Designing a minibinder for a halobacterial ester cyclase

The target is an ester cyclase from Halobacteria: MVTIGDENKELVRRVNDGLNEQSREVFAALHADDVVVHDGSEEIRGIDAALEHESELWTAFPDIHHTLETVLADGDEVAYRFTATGTHEGPFHGVPPTGRAFEITGHGSVRIEDGELAEVWLDYDALGMLRQLGVVDSPSE

The starting minibinder: SLSAEEYEKMSKEELMAAVDQVDDPEDYNRIAQVILERGGVSSSFLRRILSRKAKIMEEEAAQ

Every structure and effect here is predicted, and none rests on a binding measurement.

On binder helix 3, A32 grazes target V136, and E37 meets target L127 and R131. Loop residue S42 touches target E42, and A54 on helix 4 touches target G94 and V95. What do A32I, E37W, S42N and A54L do together?

They are expected to reduce affinity greatly, so the starting design remains the incumbent, the best so far. No reliable binding arrangement emerges. Added bulk or removal of the salt bridge to R131 could be responsible.

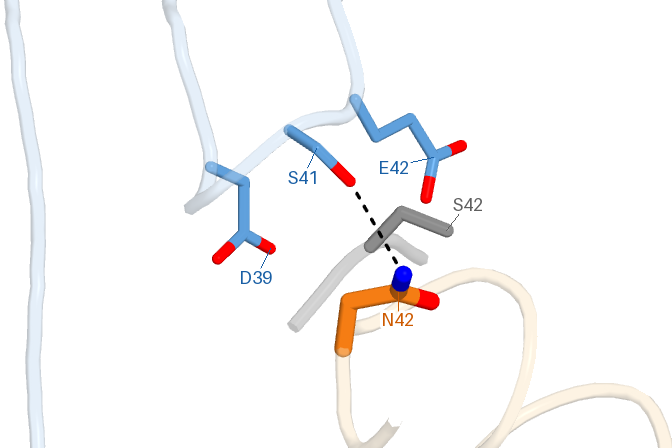
S42N is shown near target D39, S41 and E42, with the old side chain gray, the new one orange and target residues blue. Dashes in these pictures mark polar contacts in a single prediction; the description keeps to bonds found in a majority of the models.

Binder L36 on helix 3 rests against target A126, L127 and L130, while S44 on helix 4 hydrogen-bonds to target E42. How do L36M and S44T fare?

The pair comes out far behind in the prediction. T44 still bonds to E42, but M36 keeps only L127. Branched leucine may fit this nonpolar patch better, though neither mutation is tested alone.

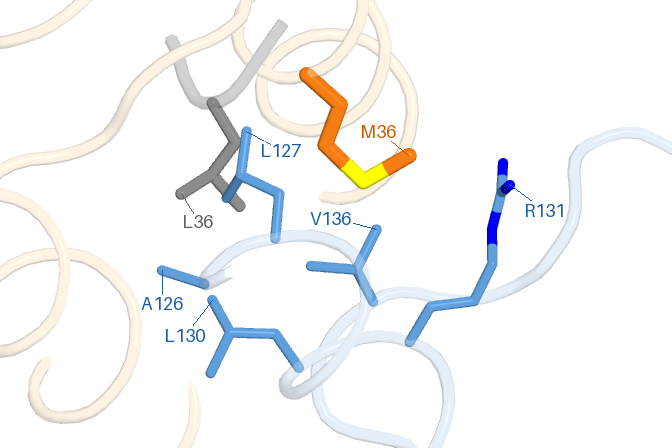
L36M is shown with target A126, L127 and L130.

Binder Y28 and A32 on helix 3 graze target V135 and V136 respectively, L36 covers the nonpolar patch, and S42 touches target E42. What follows from Y28F, A32S, L36Y and S42D?

Affinity is expected to fall. The binder shifts, with Y36 against target R131, S32 against V136 and F28 still grazing V135. D42 has no lasting contact. Tyrosine may fit the patch poorly, and target E42 may repel aspartate.

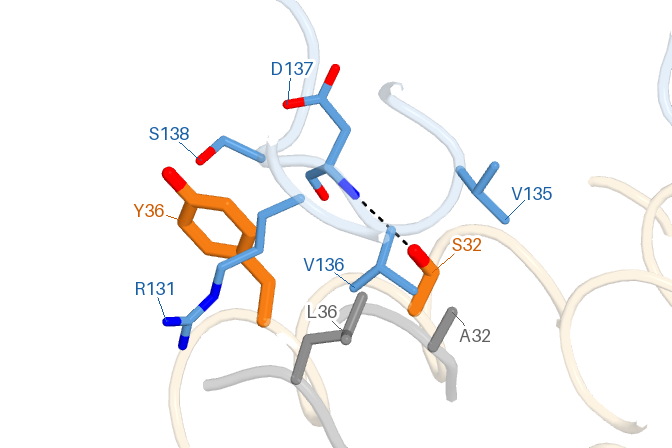
L36Y and A32S appear near target R131 and V136, with the old binder laid onto the new pose.

Binder E37 forms a salt bridge with target R131, and S43 on helix 4 hydrogen-bonds to target D39. What happens with E37D and S43N?

This trial falls far behind in the prediction, and the binder cannot be placed reliably. Both mutations alter the reach of a polar group, but no contacts are available to explain the result.

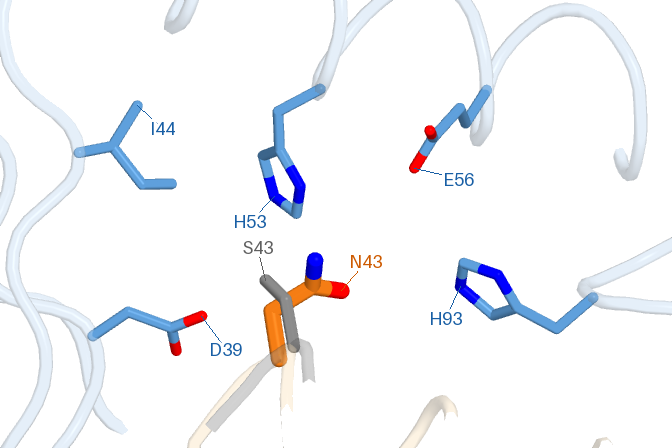
S43N is shown with target D39, I44 and H53.

Binder Q33 on helix 3 hydrogen-bonds to target R131 and touches V136, while S51 on helix 4 grazes target H93. How do Q33M and S51E compare?

They are expected to enhance affinity and are carried forward. M33 lies against target L127 and V136, and E51 against H93. Binder L36 also reaches V136, and binder K53 bonds to the backbone of target V135. Better packing may outweigh the loss of polar links, including the salt bridge to R131.

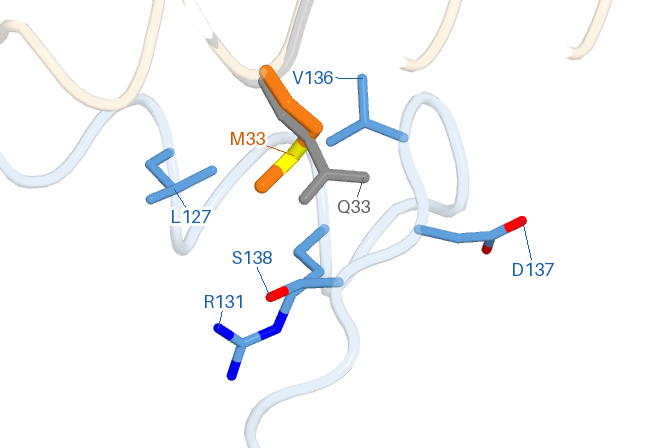
Q33M is shown with target L127, R131 and V136.

Binder S42, S43 and S44 face target D39 and E42, while L50 on helix 4 nestles among target F92, H93, V95 and V135. What comes of S42H, S43Y, S44Y and L50Y?

A large loss of affinity is predicted, with no dependable model of the complex. Four new rings may crowd the interface.

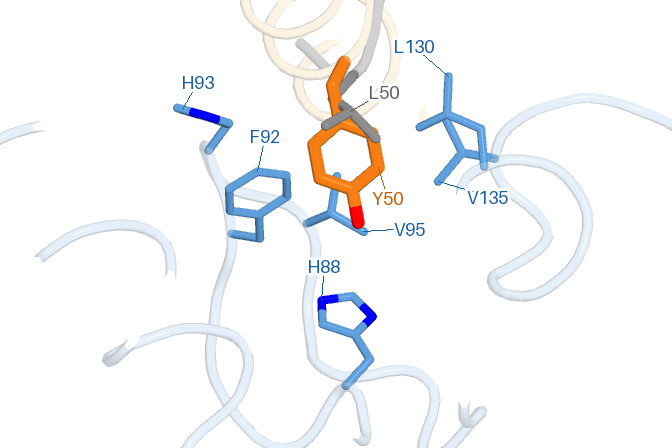
L50Y is shown with target F92, H93, V95 and V135.

Binder A32 skims target V136, loop residue V41 skims target D39, G40 and A126, and S44 skims target E42. R47 on helix 4 leans on target H93. What do A32P, V41M, S44N and R47E bring?

The design comes out far behind in the prediction, its placement uncertain. Proline may disrupt helix 3, and the charge reversal at 47 may suit the acidic surroundings poorly.

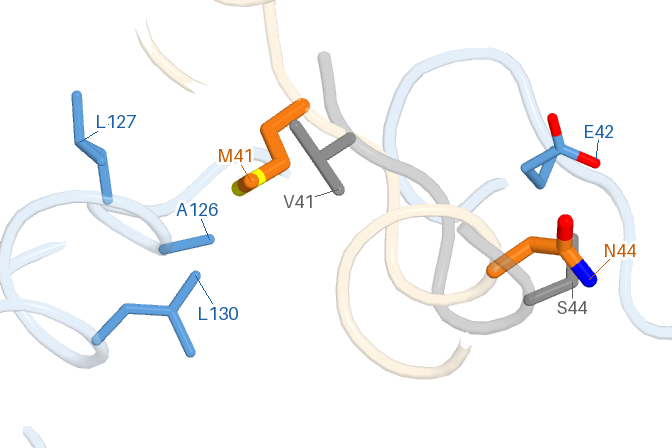
V41M and S44N appear with target E42, A126, L127 and L130.

Binder N29 on helix 3 hydrogen-bonds to the backbone of target D137. K53 on helix 4 touches target V95 and bonds to the backbone of V135. What is the effect of N29F and K53S?

They are expected to reduce affinity sharply, and no trustworthy complex emerges. Both bonds are plausibly lost, since phenylalanine lacks a polar group and serine lacks lysine's reach.

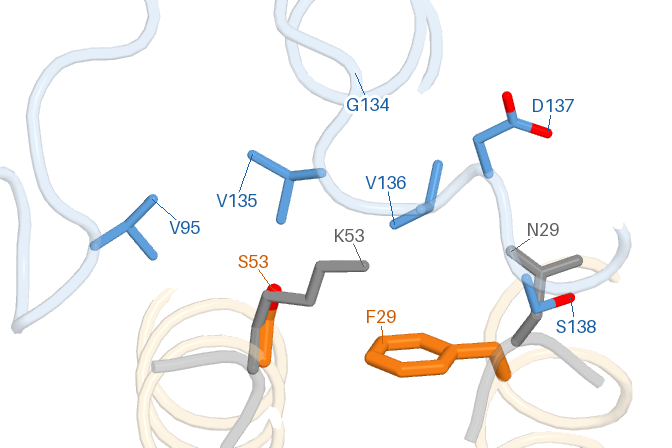
N29F and K53S appear with target V95, V135 and D137.

In the binder's loop, G40 lightly touches target G40, S41 and D123, and S42 hydrogen-bonds to target E42. Where do G40N and S42G leave the design?

It comes out ahead in the prediction and becomes the incumbent. N40 forms a backbone-to-backbone hydrogen bond with target S41, and the backbone of G42 bonds to target E42. Binder V41, F45 and L46 gain contacts with target A126, E42 and Y124 respectively. Moving the glycine may let the loop settle closer.

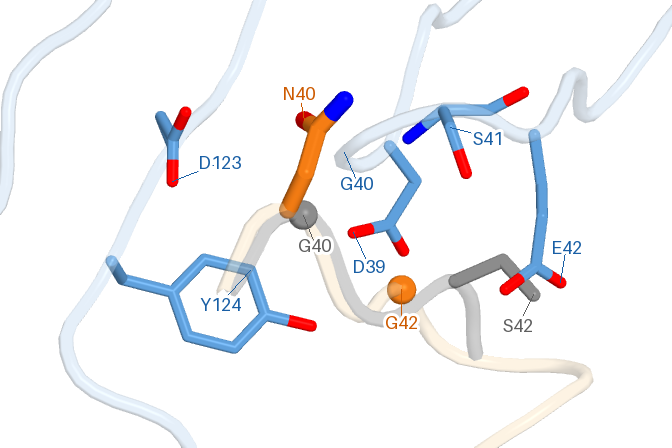
G40N and S42G appear with target G40, S41 and E42.

Binder V41 now rests on target A126, and F45 on helix 4 on target E42. How does the design respond to V41E and F45L?

Predicted affinity drops steeply. E41 only skims target D39, S41 and E42, L45 makes no stable contact, and binder N40 loses its backbone pairing with S41. An added negative charge near acidic residues may dislodge the loop.

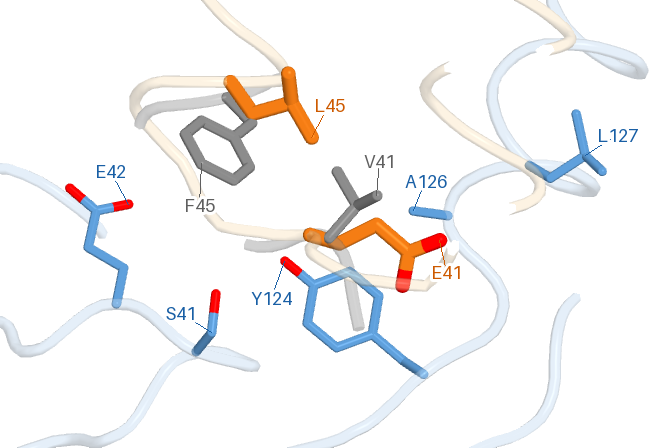
V41E and F45L appear with target S41, E42 and A126.

Along binder helix 4, S44 bonds to target E42, and L46 touches target Y124, A126 and L130. K53 meets target V95 and V135, and A54 meets target G94 and V95. What do S44R, L46D, K53M and A54F do?

They put the design far behind in the prediction, without a credible bound position. Burying aspartate against a largely nonpolar surface is one plausible cause.

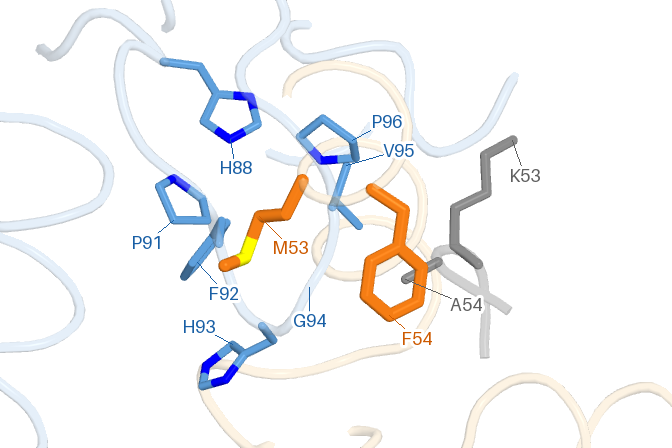
A54F and K53M appear near target G94, V95 and P96, with the variant laid onto the earlier design's pose.

Binder N29 bonds to the backbone of target D137, and L50 sits among target F92, H93, V95 and V135. What about N29G and L50F?

This pair is expected to reduce affinity greatly. G29 loses contact, while F50 trades target H93 for L130, and binder L36 leaves target A126 and V136. Either the missing hydrogen bond or the larger ring could be responsible.

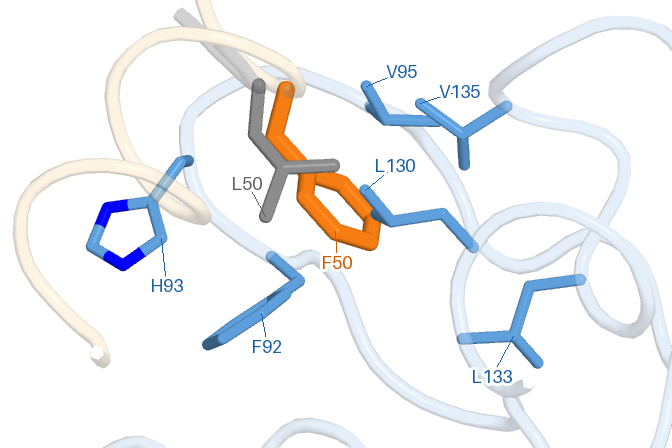
L50F is shown with target F92, V95, L130 and V135.

Binder A4 on helix 1 has no lasting target contact, and E37 grazes target L127. G42 bonds to target E42, and L46 touches target Y124, A126 and L130. How do A4H, E37A, G42P and L46A fare?

The prediction places them far behind. H4 and A37 change little locally, but P42 loses the backbone bond and A46 merely skims L130. Proline's rigidity and alanine's short reach are likely costs.

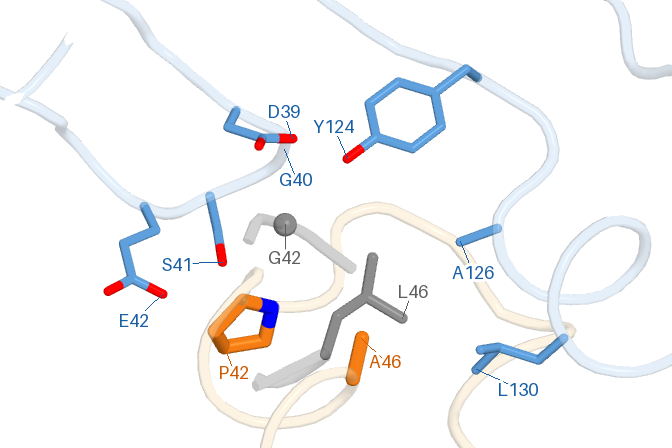
G42P and L46A appear with target E42, Y124, A126 and L130.

Binder Y28 grazes target V135 and V136, and M33 touches target L127, V136 and P139. S43 bonds to target D39, and F45 lies against target E42. What results from Y28F, M33T, S43P and F45G?

The combination is expected to enhance affinity and becomes the incumbent. P43 fits against target D39, E42, I44 and H53, while F28, T33 and G45 make only glancing contacts. Binder N40 now bonds to the backbone of target Y124, although binder L36 and V41 lose some packing. Proline may both fill a niche and stabilize the start of helix 4, but its share cannot be isolated.

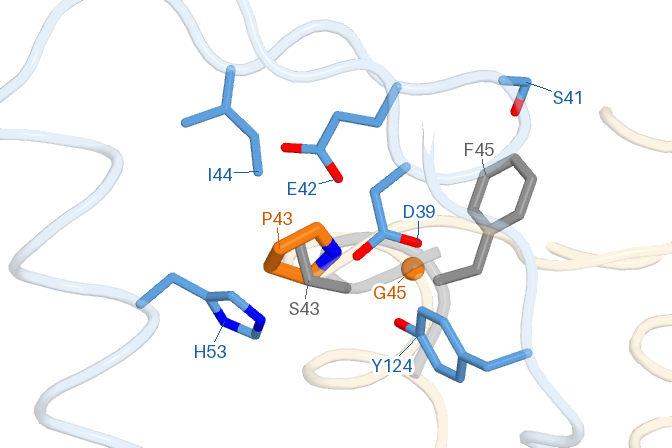
S43P and F45G appear with target D39, E42, I44 and H53.

Binder N29 bonds to target D137, E37 touches target L127, G42 pairs its backbone with that of target D39, and P43 occupies its niche. What changes with N29T, E37L, G42R and P43H?

The variant comes out far behind in the prediction. L37 keeps L127, H43 stays in the niche, and R42 gains a salt bridge to target D123. However, T29 touches D137 without hydrogen bonding, and the backbone pairing with D39 disappears. Those losses may outweigh the gain.

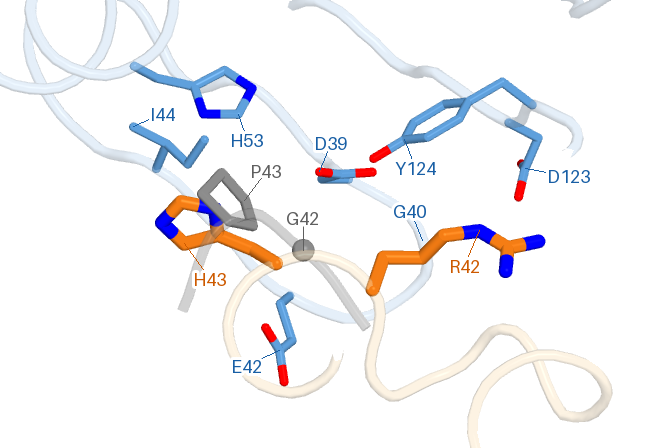
P43H and G42R appear with target D39, I44, H53 and D123.

Binder N40 bonds to the backbone of target Y124, while R47 touches target H93 and forms a salt bridge with target E56. How do N40M and R47Q compare?

They are expected to reduce affinity. M40 only grazes target S41, and Q47 keeps H93 without the salt bridge. Losing either polar link could explain the decline.

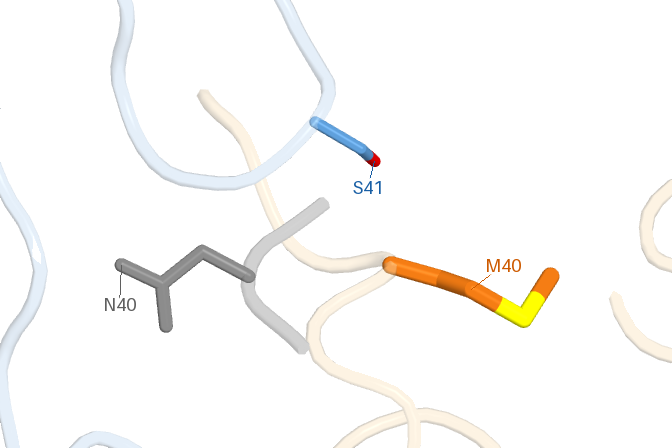
N40M is shown near target S41, with the old binder laid onto the new pose.

Binder F28 skims target V135 and V136, and V41 skims target D39, S41 and E42. R47 meets target E56 and H93, and A54 meets target G94 and V95. What follows from F28Y, V41L, R47T and A54I?

Predicted affinity is much lower. Y28 and L41 remain peripheral, and I54 keeps alanine's partners. T47 hydrogen-bonds to H93 but loses E56, while binder L46 moves from target L130 to F92 and H93. The lost charge pair and altered packing may both contribute.

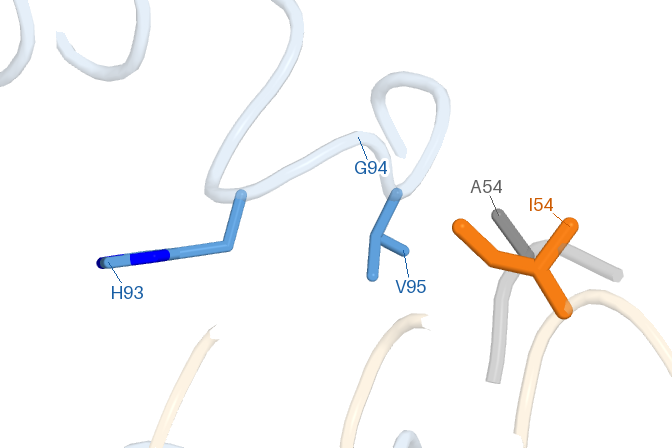
A54I is shown with target H93, G94 and V95.

The best design overall carries Y28F, Q33T, G40N, S42G, S43P, F45G and S51E, and comes out far ahead of the start in the prediction, with a confidently modelled interface.

Its sequence is: SLSAEEYEKMSKEELMAAVDQVDDPEDFNRIATVILERGNVGPSGLRRILERKAKIMEEEAAQ

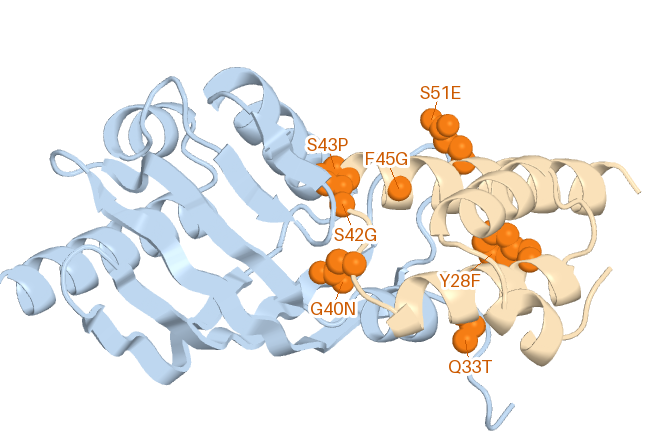
The final complex shows the target in pale blue and the binder in pale orange, with side chains that differ from the start as orange spheres.

What does this target want from a binder? Because the mutations come in groups, preferences at single positions are inferences. The predictions favor leucines at binder positions 36, 46 and 50, facing target L127, L130 and the patch around F92 and V95 respectively, with a small alanine at 54 against target G94. They also favor well-placed polar groups: asparagines at 29 and 40 for target D137 and Y124, serine at 44 for target E42, arginine at 47 for target E56, and lysine at 53 for the backbone of target V135. Beside target D39, the favored design has glycine at 42 and proline at 43.

The predictions argue against aromatic rings at binder positions 36 and 50, bulk at 54, acids at 41, 42 or 46, and replacements that give up the polar links at 29, 40, 47 or 53.